User: The target is a twitching motility family protein from Enterobacterales.

Target sequence: MLATLHTRGAAQAVERLVDSFPAQEKDPVRNQLAGSLRAVLSQKLEVDKQEGRVALFELLINTPAVGNLIREGKTHQLPHVIQTGQQVGMLTFQQSYQQRVGEGRL

Starting binder: EEDIVVIIIAADKDKKKKNGSPGFRIYFVDPNGDIRELEFDPEDEEETDRTLRRRAKPFSEESLELLLRLARRFAREEFELD

Predicted structure:
């Protein structure tokens, strides 16, 4: 039995969702996700400078490029697409962290 | 130890709600890796807000607000003339 969460970000969440299906269903699931997925939002909590908690986000938006990568099973390339996709609203945990630093919260 | 929670928002083209609009599915992946899902009606904003706040309690208030904005954004995009 797993004791803690092992999914760390949006790319891994897509991979885990596909992996929850039987092997013969994985390709159909990838094709369906490429067409129907809209977004994956991951949250993690960090301790801020005042000992409270602050949320960090990783947000994947399903653009045509993202959809092609999902359909082809190339989820390992999603982190780079997220990192370069700020104009469409995508955000990595690292970029979210930098935003919190700029806000003075971390 | 980090509390990581993942939400997946997907359009449900194969199932229609009572008013004929397309539904959305939200998938919650809790810290144990278990997946829960709910159907979401973007045209009933009060029920949507209540449902998400009840079902997404592990999320921070900032996360809930972002999730609601994303859900409404995608619902509006689905109803705009494509």

Expert: All structures and outcomes here are model predictions, with no experimental test behind them.

User: If I introduce I to K at position 4 of the binder, does predicted binding go down?

Expert: No, it holds steady. This loop residue gains a positive charge, but the model cannot place the binder reliably with either side chain. The starting design remains the parent.

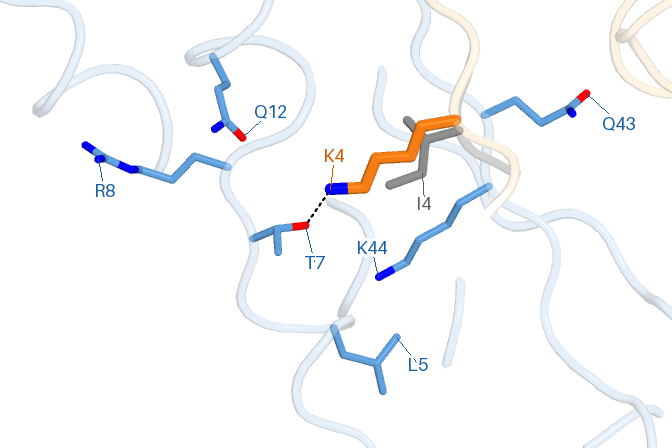
I to K at position 4 near target R8, Q43 and K44, with the old side chain gray, the new one orange and target residues blue. The close-ups each come from a single predicted structure, whose polar contacts are dashed; only those that persist from model to model count as bonds in the text.

User: Is the interaction likely to be reinforced by V to R at position 5?

Expert: No, it is likely left as is. Putting a long, charged side chain on the first strand leaves the binding mode unresolved, and the parent stays.

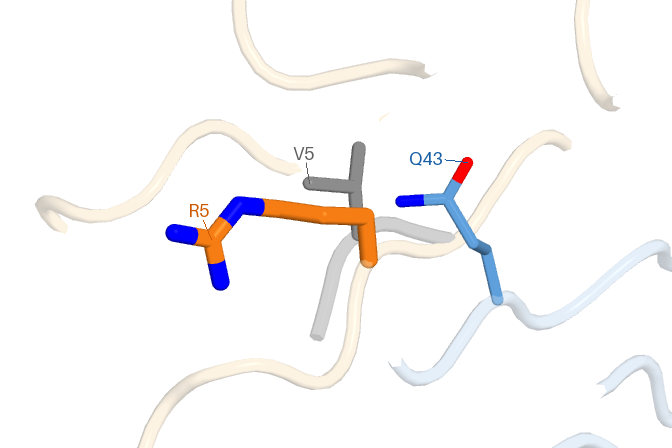
V to R at position 5, with target Q43.

User: Would a variant with I to L at position 4 and I to Q at position 35 bind better or worse than the parent?

Expert: Neither; it is predicted to be about the same. Reshaping the loop residue and making the third strand more polar yields no dependable placement. Neither substitution is kept.

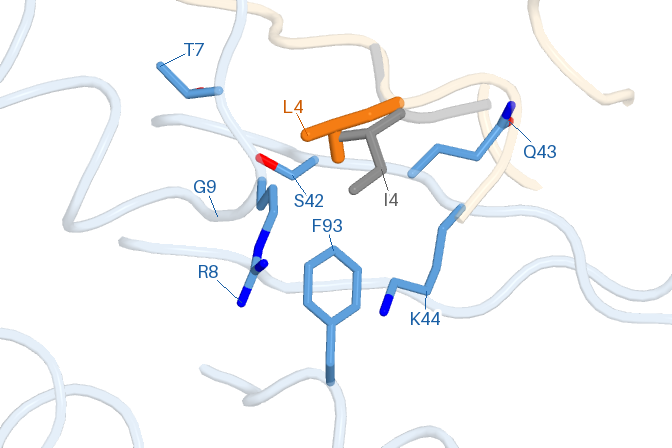
I to L at position 4, with target R8, K44 and F93.

User: Could you help me understand how A to L at position 11 affects recognition of the target?

Expert: Predicted recognition looks essentially the same. Leucine adds hydrophobic bulk to the first strand, but docking remains uncertain, so alanine stays.

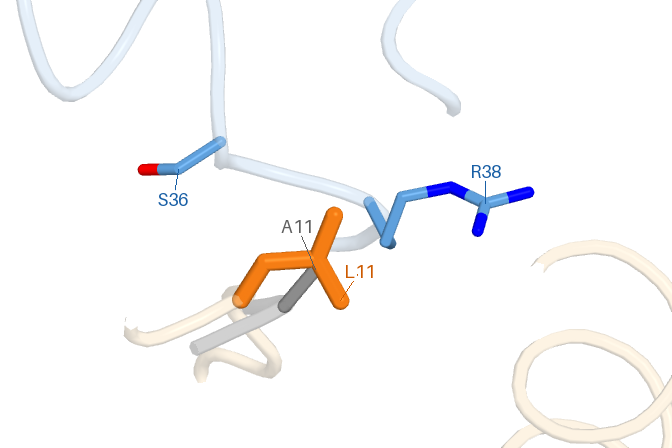
A to L at position 11, with target S36 and R38.

User: What would you expect L to I at position 70 to do to binding strength?

Expert: Probably weaken it, so leucine stays. Beta-branched isoleucine generally suits helices less well, which may matter here in the second helix, but there are no trustworthy contacts to explain the result.

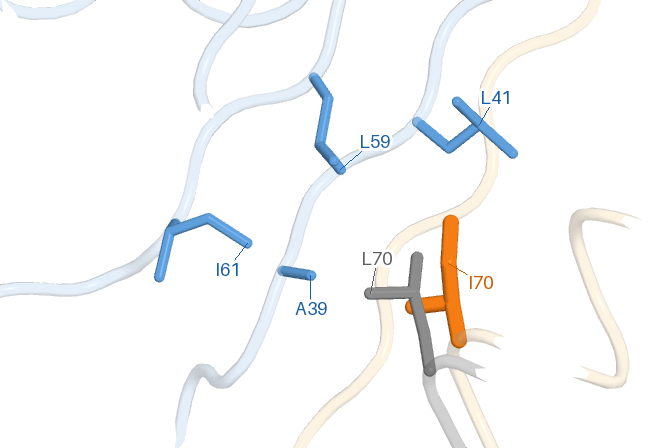
L to I at position 70, with target L41, L59 and I61.

User: If I introduce E to Q at position 1, does binding go down?

Expert: No, it is predicted to hold steady. Removing the negative charge from the first side chain leaves the binder's position in doubt, and the parent is unchanged.

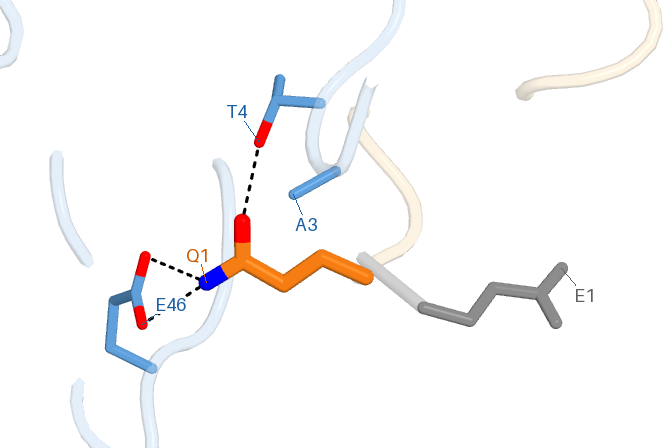
E to Q at position 1, with target A3, T4 and E46.

User: Is the interaction likely to be reinforced by I to M at position 4?

Expert: No, it is likely unchanged. Flexible methionine, like lysine and leucine, fails to settle the binder on the target, so isoleucine stays.

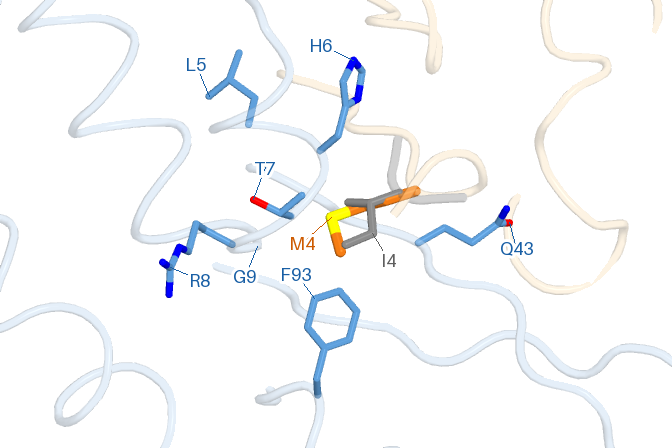
I to M at position 4, with target R8, Q43 and F93.

User: Would A to T at position 10 bind better or worse than the parent?

Expert: Better, by the predictions. The binder now docks convincingly, with T10 in its first strand resting against target L37. Threonine favors strands and reaches farther than alanine, and either property could help. This variant becomes the parent.

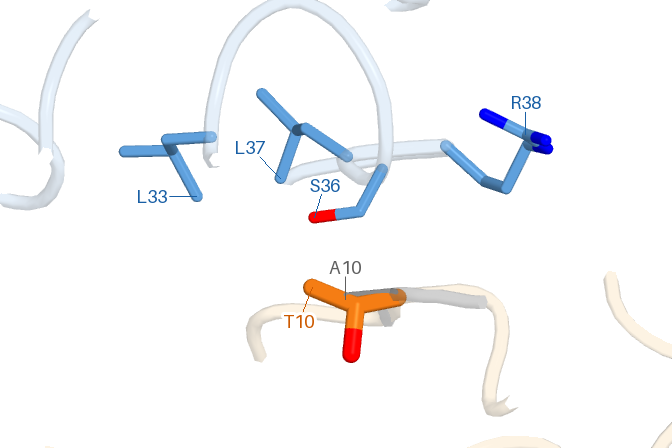
A to T at position 10, with target S36 and L37.

User: How does F to L at position 74 affect recognition?

Expert: Predicted recognition suffers. In the parent, F74 of the second helix lies against target R38 and A39; with leucine, the model loses its well-defined binding mode. The broad aromatic ring probably covers this patch in a way leucine cannot, so it stays.

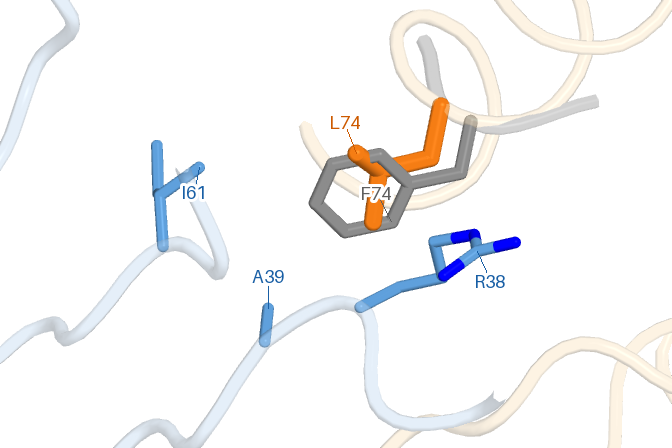
F to L at position 74, with target R38 and A39.

User: What would you expect V to T at position 6 to do to binding strength?

Expert: Probably strengthen it greatly. Valine in this first-strand position touches target A13 and S42. Similarly shaped threonine keeps both contacts and adds a hydrogen bond to S42, plausibly a better match for a partly polar site.

Elsewhere, binder I4 gains contact with target F93, binder Y27 meets target L17, and the binder's G33 backbone hydrogen-bonds to target R16. Binder E62 leaves target F57, and binder R73 loses its hydrogen bond to the target's V88 backbone. The gain may therefore reflect a wider adjustment too. This is the new parent.

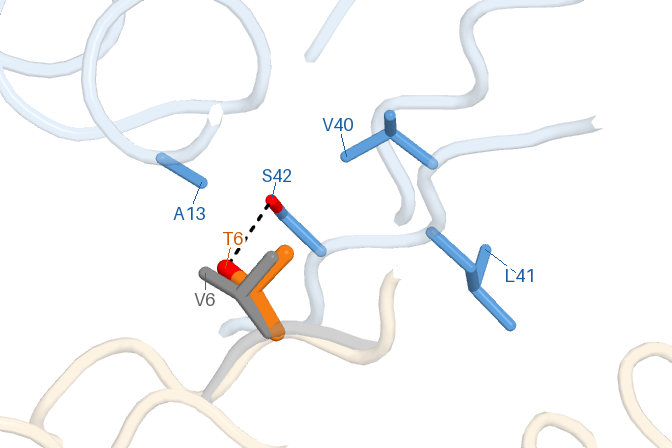
V to T at position 6, with target A13 and S42.

User: If I introduce S to A at position 63, does binding go down?

Expert: No, it is expected to hold steady. Serine in the second helix touches and hydrogen-bonds to target Q43. Alanine instead contacts target F57, as does binder E62, perhaps offsetting the lost bond. Serine stays.

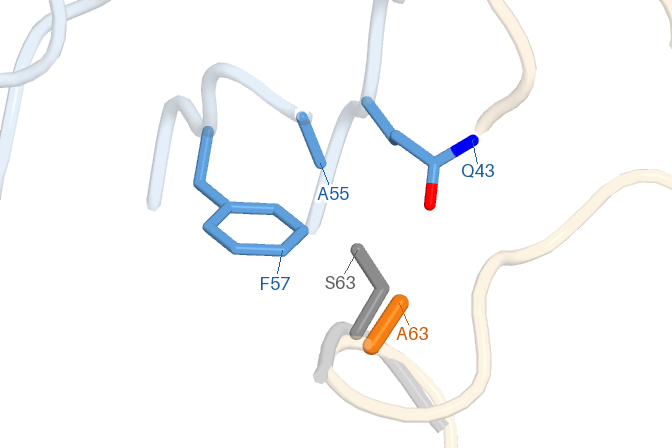
S to A at position 63, with target Q43 and F57.

User: Is the interaction likely to be reinforced by P to G at position 58 together with S to T at position 60?

Expert: Yes, it is likely reinforced. Both loop positions keep their backbone hydrogen bonds to target Q43, although the side-chain bond from binder S60 disappears. Binder E62 gains contact with target F57, and binder L67 with target L41. A more flexible loop may let the following helix settle closer, but neither substitution can be credited alone. Both enter the parent.

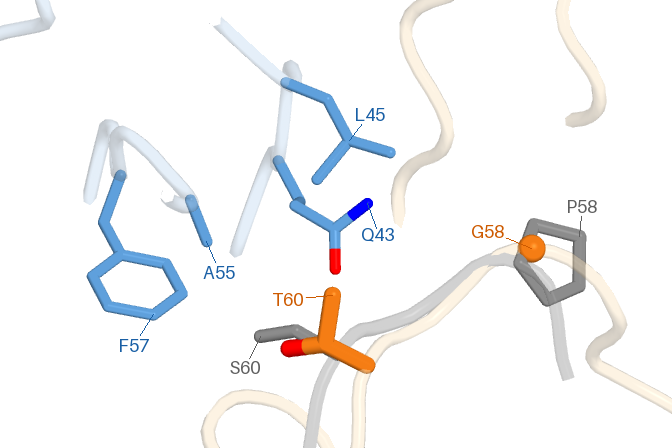
P to G at position 58 and S to T at position 60, with target Q43 and F57.

User: Would V to I at position 29 bind better or worse than the parent?

Expert: Neither; predicted binding is about the same. Valine in the second strand has no consistent target contact. The longer isoleucine reaches target A13 and R16 without evident benefit, so valine stays.

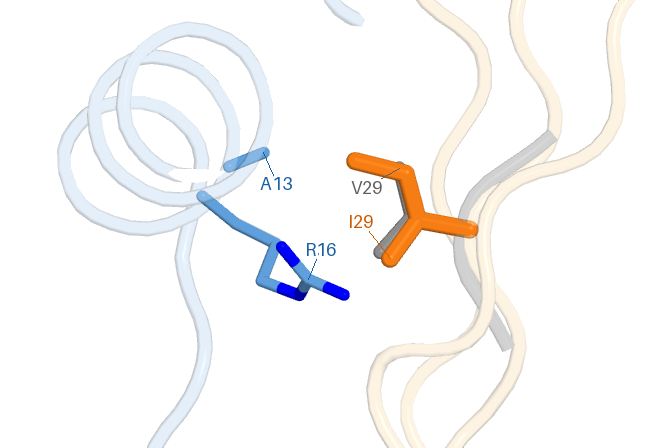
V to I at position 29, with target A13 and R16.

User: Could you explain how L to F at position 67 affects recognition?

Expert: It looks essentially the same in the model. Leucine in the second helix sits against target L41, which phenylalanine only grazes, while binder I9 picks up contact with target R38. These shifts may balance out. Leucine stays.

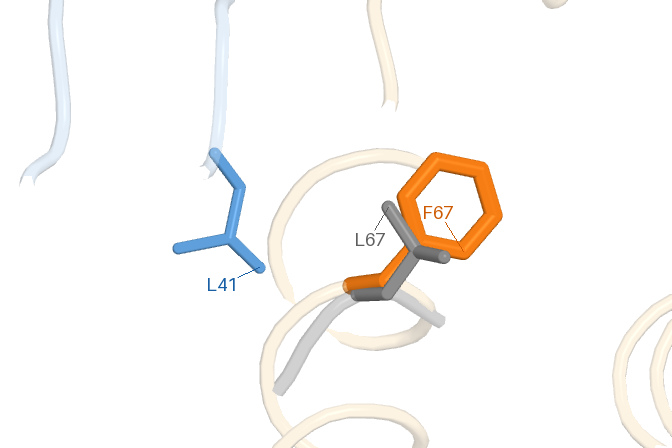
L to F at position 67, with target L41.

User: What would you expect V to R at position 5 plus A to L at position 11 to do to binding strength?

Expert: Probably strengthen it. Both positions keep their backbone hydrogen bonds, binder residue 5 with target Q43 and binder residue 11 with target S36. Leucine adds contact with target R38, while arginine gives up valine's packing against Q43, and binder L67 leaves target L41.

Leucine against the hydrocarbon stem of R38 is a plausible benefit, but the two substitutions are not separated in this parent. Each was neutral in the starting design, perhaps because that lacked a settled interface. Both are kept.

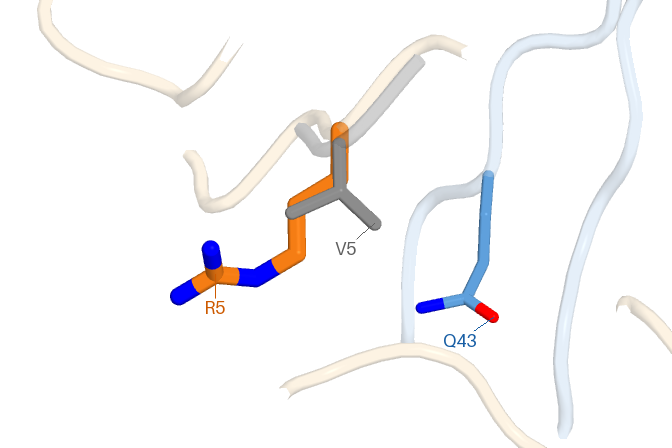
V to R at position 5, with target Q43.

User: If I introduce E to H at position 1, does binding go down?

Expert: No, it is predicted to hold steady. Glutamate only brushes target H6 and histidine makes no lasting contact, suggesting this tip contributes little. The parent stays.

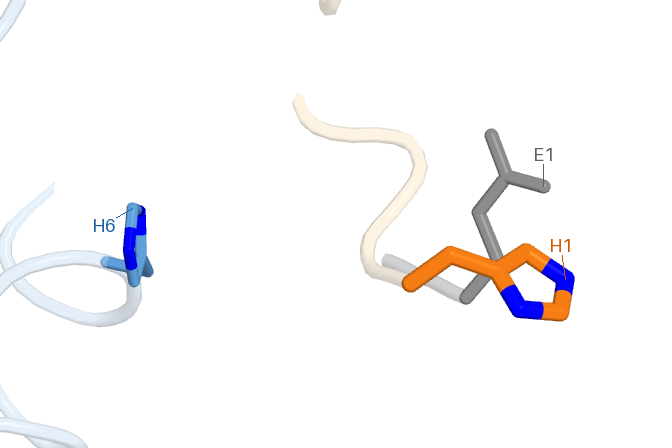
E to H at position 1, with target H6.

User: Which design is best overall, and what does this target want?

Expert: The best carries R5, T6, T10, L11, G58 and T60, and is predicted to bind far better than the start, with a confidently modelled interface.

Final sequence: EEDIRTIIITLDKDKKKKNGSPGFRIYFVDPNGDIRELEFDPEDEEETDRTLRRRAKGFTEESLELLLRLARRFAREEFELD

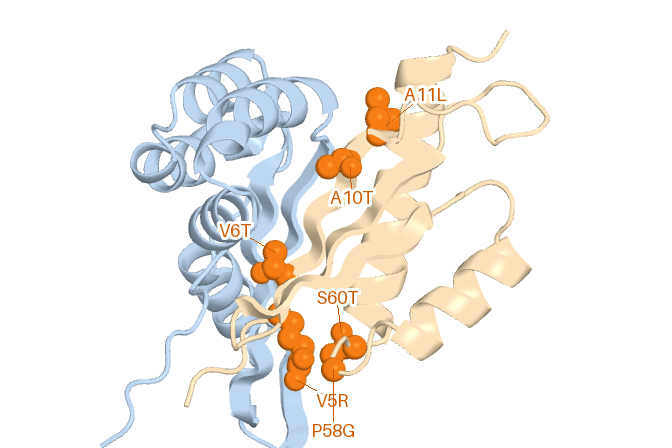
The final complex, with the target pale blue, the binder pale orange and side chains that differ from the start as orange spheres.

The predictions favor a binder strand running along the target's exposed strand edge, with the backbones of binder residues 5, 7, 9 and 11 hydrogen-bonding to target Q43, L41, A39, R38 and S36. Along it, they favor threonine at position 6 to bond with target S42, threonine at 10 against target L37, and hydrophobic side chains at 8 and 11. Binder I8, Y27 and I35 gather around target L17, while the binder's 58–60 loop holds target Q43 through its backbone.

From the second helix, hydrophobic L66 and L70 cover target L41 and L59, and aromatic F74 covers target R38 and A39. Acidic binder residues E62 and E78 form salt bridges with target R100 and R38, though neither is varied here.

The predictions argue against shrinking binder F74 to leucine or, on evidence from the undocked start, putting isoleucine at position 70. Extra bulk at binder positions 29 and 67 brings no predicted gain.